# Mutating a minibinder against an SgcJ/EcaC family oxidoreductase

The starting design is a helical minibinder of 65 residues, laid against an SgcJ/EcaC family oxidoreductase from Saccharopolyspora.

Target: MAVESNREAIERVVAEVQRTQRAKDAEGFLALFHPDALWTTAAGKVLIGFDAIAEFTRAVLPGASWDGEVTYEAVHVQFLRPDVAAVKVRQIYNSEGTEGAPTYVLTRESDGRWLVHVGQNTLVAS

Starting binder: MARKRLTRREQERLEAEAAAANLLRKNGFNGVTEEMIKKVAKLFPDFSREELEEIMEEVFERLKQ

Co-folded model of the target and the binder:
């Protein structure tokens, strides 16, 4: 039985962010989060803790209009500790090429899952 | 058509529109209510009441089609 590397597990989390965002799947997106997570939206809204992230996500994501074109690429994974990773992400919001450059911090749980602990979205200025 | 890049404010408006669309779908597209406007206002406090009314009406008309 092959053991998934930590890098592969982290890349799979980023791929699941993409899938859930495209599907507008609020519960699937939220399942990726650490209970103590911190999130800053692309518009700069600060969300502290799972409950705040969930309230916002459940209100917004199911109604989103980006037509499933959003993409997320893990462009760099850096292990700060064996169980803590910083991930640079390239994000394209729509077919017109609006770009984001989020940073995620993921932490590994005792069961081996990697969860999003911090998400800092950044719109790339033109 | 020229490629459009979103400002922070434009991104925030898209998020408010998404919240509006979600609420309108849950209501079966029966119209814009005060309760919906208050829910969106709570999530997006930087929009004026007038802006939120415009957002709700625009989304309602768009999705009705």

The binder's N-terminal loop runs past target T98 and S126. Its first helix extends from target A42, A43 and L123 across F56 and V60 to G63, while binder K42, L43 and F44 meet target K45, E55 and F56.

All structures and binding effects here are computed, with nothing measured. Each step mutates the parent, meaning the best design so far.

## Step 1: T7K and A18R

Binder T7 grazes target L123, and A18 sits against target V60, G63 and A64. The double mutant ranks far worse and has no reliable pose. A long, charged arginine may suit that uncharged patch poorly, though the lysine could also contribute.

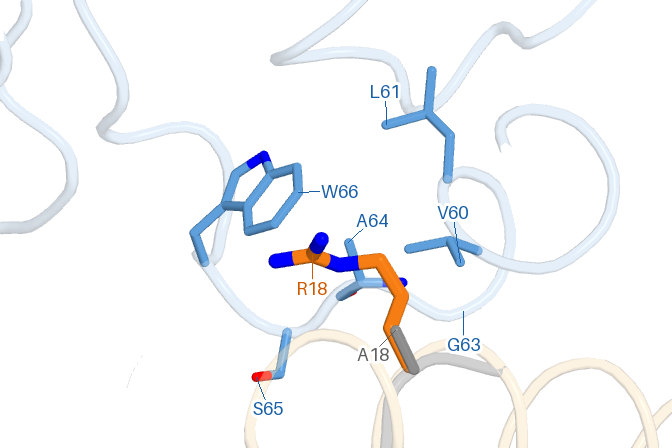
A18R overlaid on the parent's pose near target V60, G63 and A64, with the old side chain gray, the new one orange and target residues blue. These views use one predicted model apiece and draw its polar contacts as dashes; some don't hold up in repeat predictions, and the text doesn't count them.

## Step 2: A18D and A21P

Both alanines are in the first helix, A18 facing target V60, G63 and A64, and A21 touching G63. The predicted effect is strongly negative, and the binder cannot be placed with confidence. Burying an aspartate is costly and a mid-helix proline disrupts backbone hydrogen bonding, so either could be responsible.

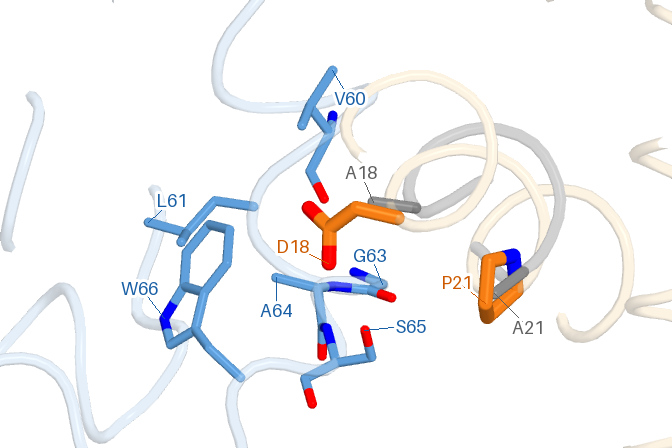
A18D and A21P overlaid on the parent's pose beside target V60, G63 and A64.

## Step 3: R5L and R8W

Binder R5 rests on target S126, while R8 only brushes A42, A43 and L123. The variant ranks about level with the parent, which is retained. L5 finds no stable contact and W8 stays as marginal as the arginine, so the added hydrophobic surface apparently goes unused.

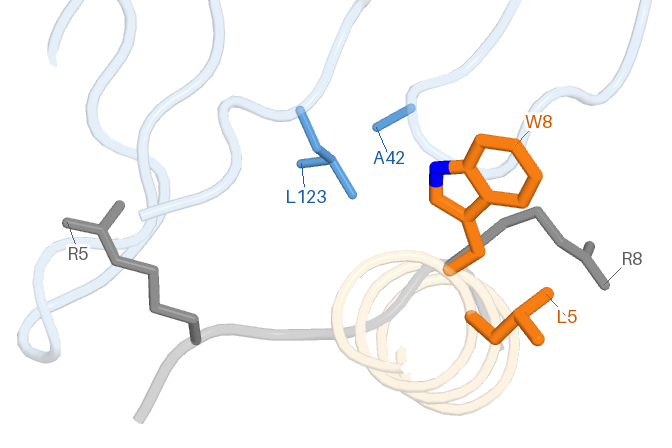
R5L and R8W near target A42 and L123, with the old binder overlaid on the new pose.

## Step 4: L43M and F44M

L43, in the second helix, lies on target E55 and F56 and hydrogen-bonds through its backbone to K45. F44, in the following loop, contacts target K45, F56 and V60. The pair underperforms badly in silico, leaving no dependable pose. Methionine is hydrophobic too, so this patch probably needs the shape of the branched leucine, the flat ring, or both.

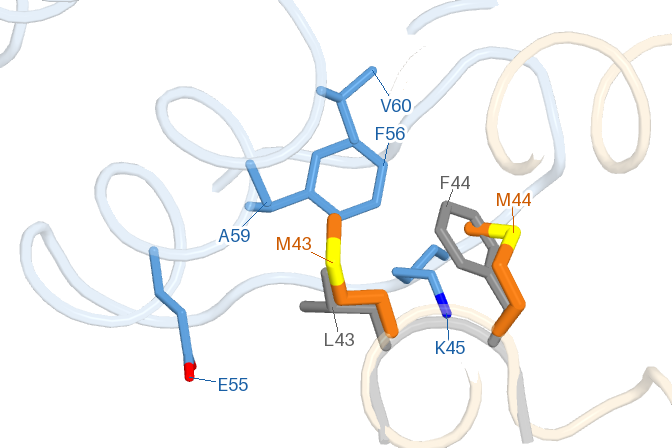
L43M and F44M overlaid on the parent's pose against target K45, E55, F56 and V60.

## Step 5: Q11M and A19M

In the first helix, Q11 touches target A42 and L123, and A19 scarcely reaches A59 and V60. This variant is far superior by the score and becomes the parent. M11 now lies against target Y93 and L123, and M19 settles on A59. Both plausibly bury more nonpolar surface, but their shares of the gain cannot be separated.

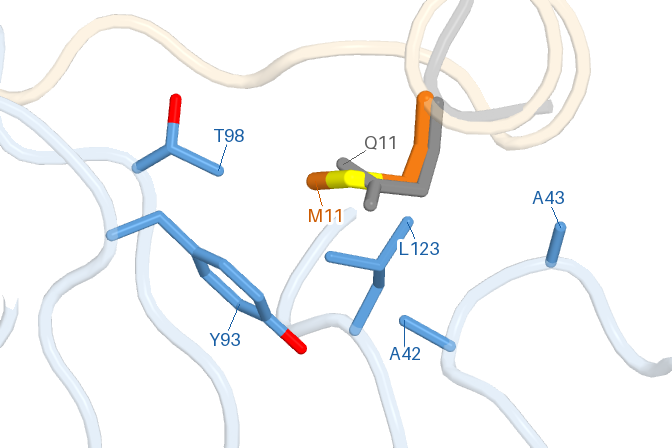
Q11M among target A42, Y93 and L123.

## Step 6: R3L and K42R

Binder R3 skims target E96 and G97, and K42 forms a salt bridge with target E55. The predicted effect is negligible, so the parent stays. L3 remains peripheral and R42 keeps the bridge, suggesting that either cation serves. Added contacts from M11 to target A42 and A43, and from F44 to K45, bring no evident benefit.

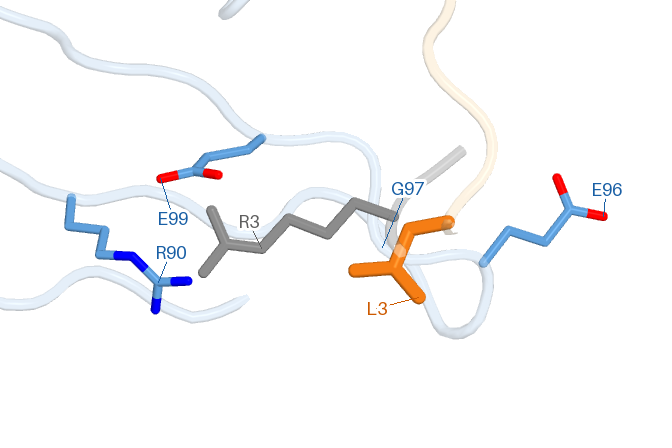
R3L beside target E96 and G97.

## Step 7: N30G and R49D

Neither N30, in a binder loop, nor R49, in the third helix, holds any lasting contact with the target. The ranking hardly moves and the parent is kept. The replacements are equally detached, which probably explains why even a charge reversal passes unnoticed.

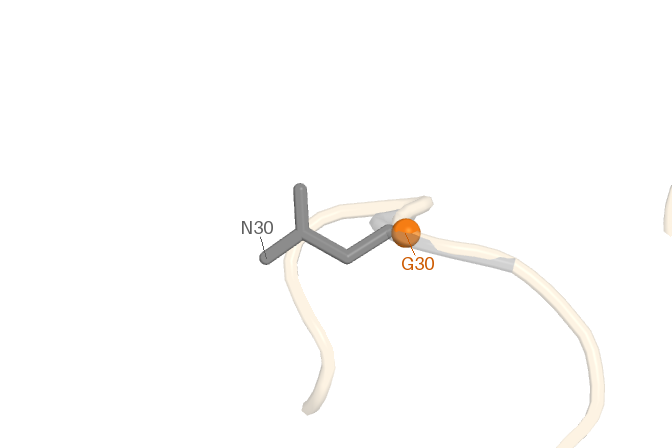
N30G, with no target residue close enough to draw.

## Step 8: L14Y and N22L

In the first helix, L14 just reaches target W66, while N22 hydrogen-bonds to the backbone of target R58 and A59 and leans on P62. The result is far inferior by the score. Y14 does engage W66, and L22 touches A59 and P62, but leucine cannot make the amide's hydrogen bonds. Their loss is the likely cost, though the tyrosine may share the blame.

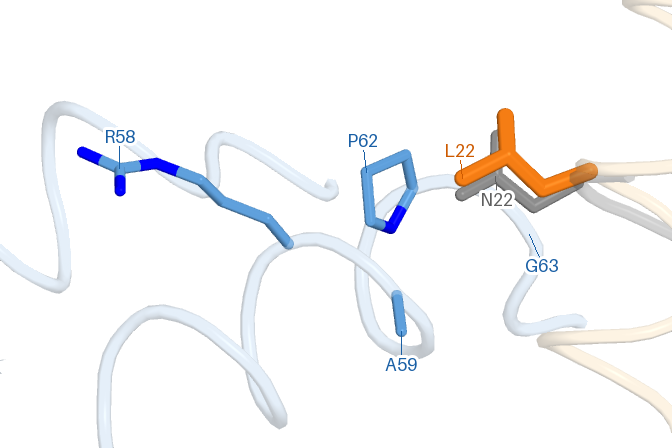
N22L next to target R58, A59 and P62.

## Step 9: A2N and R8P

Binder A2 has no settled target contact, and in this parent R8 hydrogen-bonds to the backbone of target A43. The predicted effect is positive, and both mutations carry forward. N2 stays free, while P8 gives up the hydrogen bond and rests on target L123. Proline often suits the beginning of a helix and may steady this one while adding a nonpolar contact, although it is never tested alone.

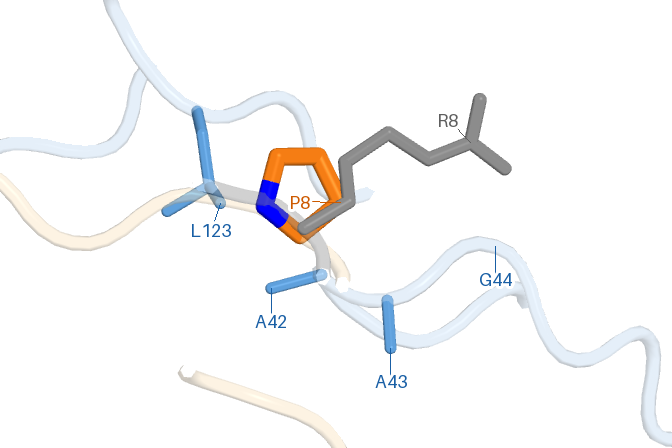
R8P near target A43 and L123.

## Step 10: R5N and G31A

Binder R5 now forms a salt bridge with target E99 as well as touching S126, whereas loop residue G31 is off the interface. The variant performs much like the parent in silico and is not adopted. N5 contacts target T98 and hydrogen-bonds to the V124 backbone, perhaps offsetting the lost bridge. P8 also picks up target A43, and A31 remains uninvolved.

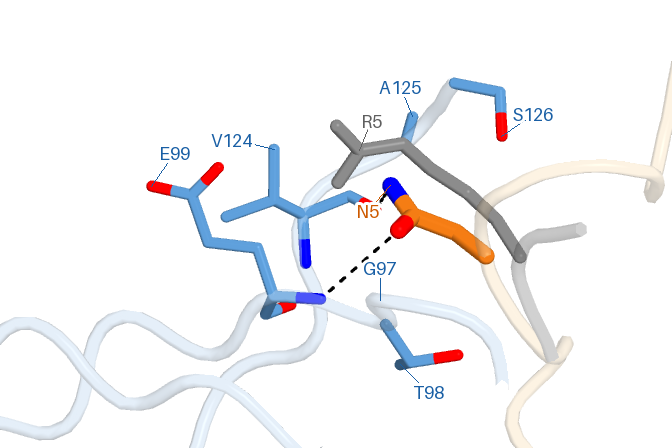
R5N among target T98, E99, V124 and S126.

## Step 11: R3F and L24F

R3 lies at the fringe of target E96 and G97, and L24, in the first helix, makes no consistent contact. The two designs are roughly tied by the score, so the parent stands. F3 reaches target E96 and F24 finds no partner. An exposed glutamate presumably offers an aromatic ring little.

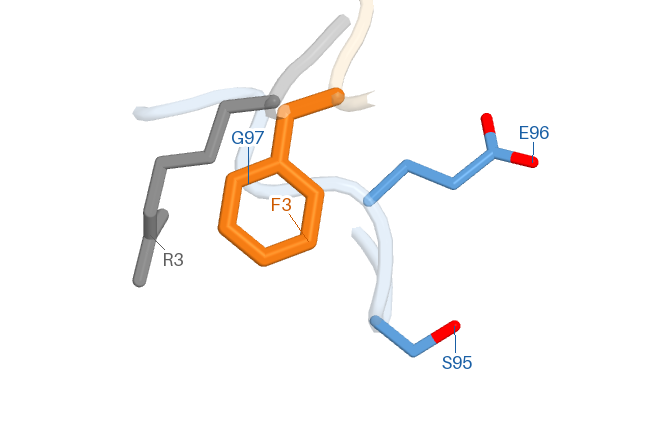
R3F beside target E96 and G97.

## Step 12: N22S and F44S

N22 bonds to the backbone of target R58 and A59, and F44 covers target K45, F56 and V60. The variant ranks far worse. Both serines make only glancing contact, and binder L43 loses its backbone bond to K45. New salt bridges from binder E12 and E15 to K45 do not compensate. Serine seems too short to replace the amide or the ring, though the two losses are confounded.

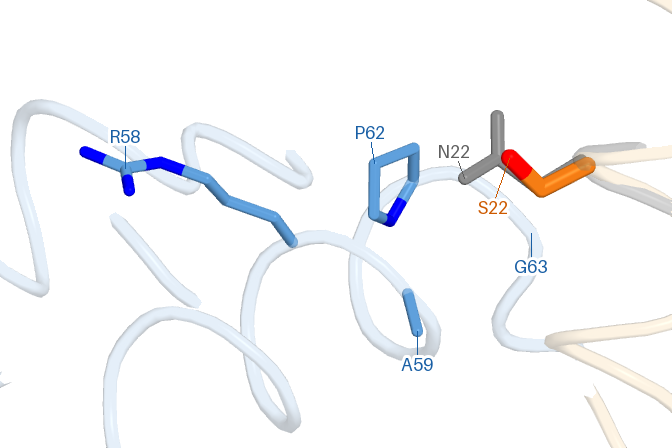
N22S facing target R58, A59, P62 and G63.

## Step 13: R5N and F60K

Binder R5 pairs with target E99 and touches S126, while F60, in the third helix, has no regular target partner. The predicted effect is neutral, leaving the parent in place. N5 again bonds to the target V124 backbone and K60 stays out of contact, reinforcing the inference that the E99 bridge is replaceable.

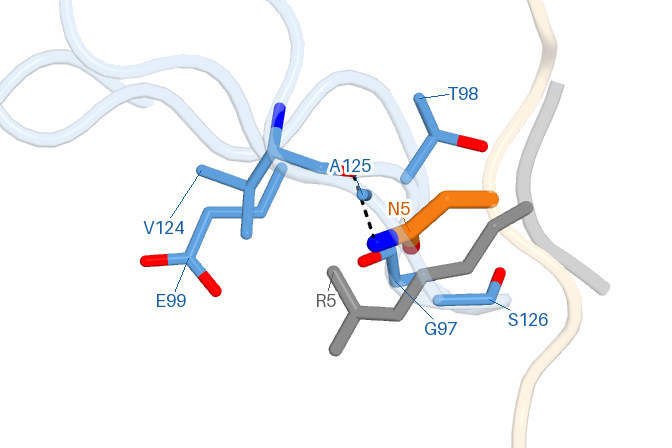
R5N near target E99, V124 and S126.

## Step 14: E15I and L43N

Binder E15 lies across target F56 and V60, and L43 sits on E55 with its backbone bonded to K45. This combination underperforms by a wide margin in silico. I15 keeps the glutamate's partners, while N43 retains the backbone bond but leaves E55. Binder F44 also loses V60, and L6 loses its backbone bond to T98. Removing the leucine probably loosens the fit, but the β-branched isoleucine may disturb it too.

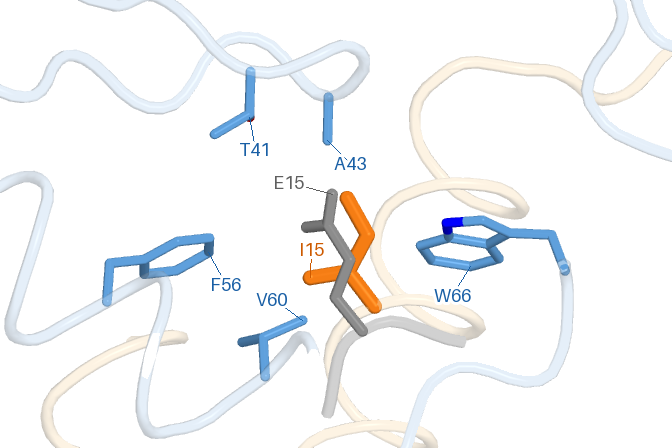
E15I over target F56 and V60.

## Step 15: R5K and A18H

R5 contacts target E99 and S126, and A18 is tucked against V60, G63 and A64. The variant ranks alongside the parent and is set aside. K5 touches target G97 and S126 without the salt bridge. H18 keeps the alanine's partners, adds W66 and hydrogen-bonds to the S65 backbone, while binder E15 loses V60. A larger residue can evidently fit, so any trouble from arginine or aspartate here is more plausibly about charge than size alone.

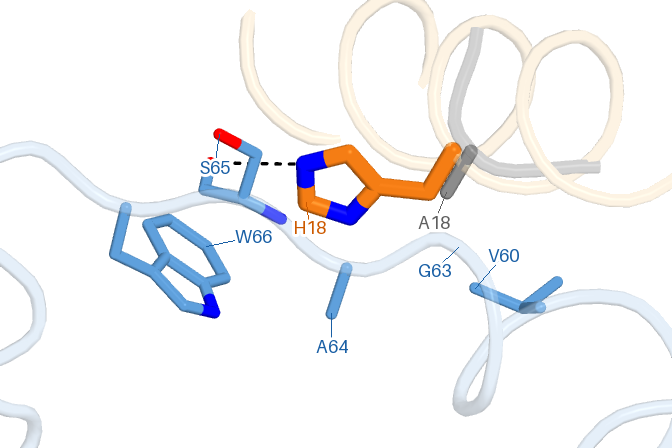
A18H among target V60, G63, A64, S65 and W66.

## Step 16: M19V and E61A

Binder M19 rests on target A59, and E61, in the third helix, has no persistent contact. The predicted effect is negative. V19 touches both A59 and V60, but binder N22 loses its bond to the R58 backbone and F44 loses V60. Valine's branching may nudge the helix out of position, although an indirect effect of A61 cannot be excluded.

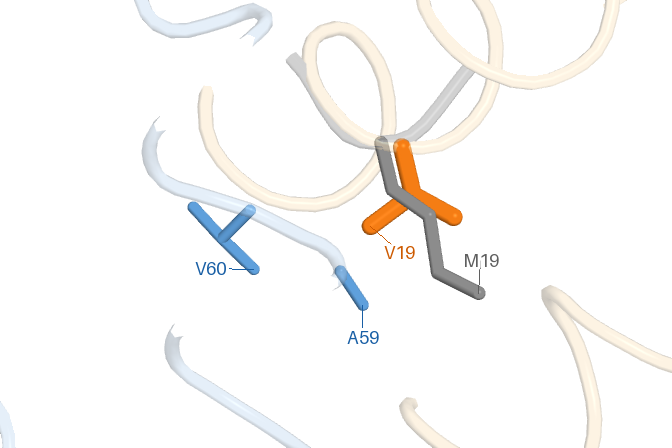
M19V against target A59 and V60.

## The resulting design

The best design comes from step 9 and carries A2N, R8P, Q11M and A19M. It ranks far better than the start, with a confidently predicted interface.

Final binder: MNRKRLTPREMERLEAEAMAANLLRKNGFNGVTEEMIKKVAKLFPDFSREELEEIMEEVFERLKQ

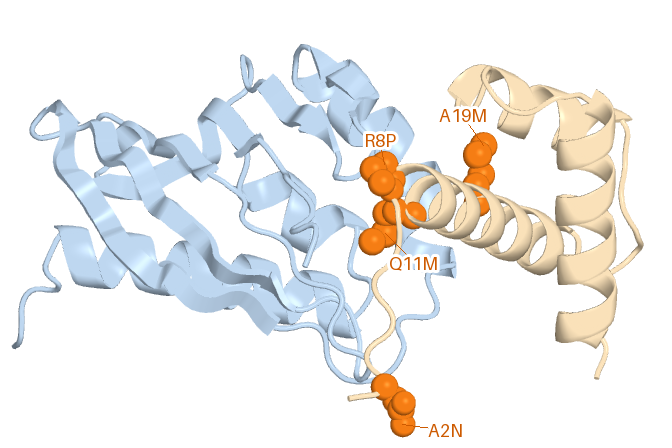
The final complex, with the target pale blue, the binder pale orange and side chains that differ from the start as orange spheres.

## What this target wants

The predictions favor nonpolar contacts along the first helix: methionine at binder position 11 against target Y93 and L123, methionine at 19 against A59, and proline at 8 against L123. They also favor keeping N22 for the backbone of target R58 and A59, and L43, F44 and E15 around target E55, F56 and V60. Position 18 accepts alanine or histidine, and either lysine or arginine at 42 pairs with target E55. Binder positions 3 and 5 are permissive, and substitutions away from the interface offer no predicted gain.

The changes to avoid are a charge at 18, proline at 21, valine at 19, loss of the amide at 22, and replacement of L43 or F44, even with methionine. Because mutations come in pairs throughout, each preference is an inference rather than an isolated effect.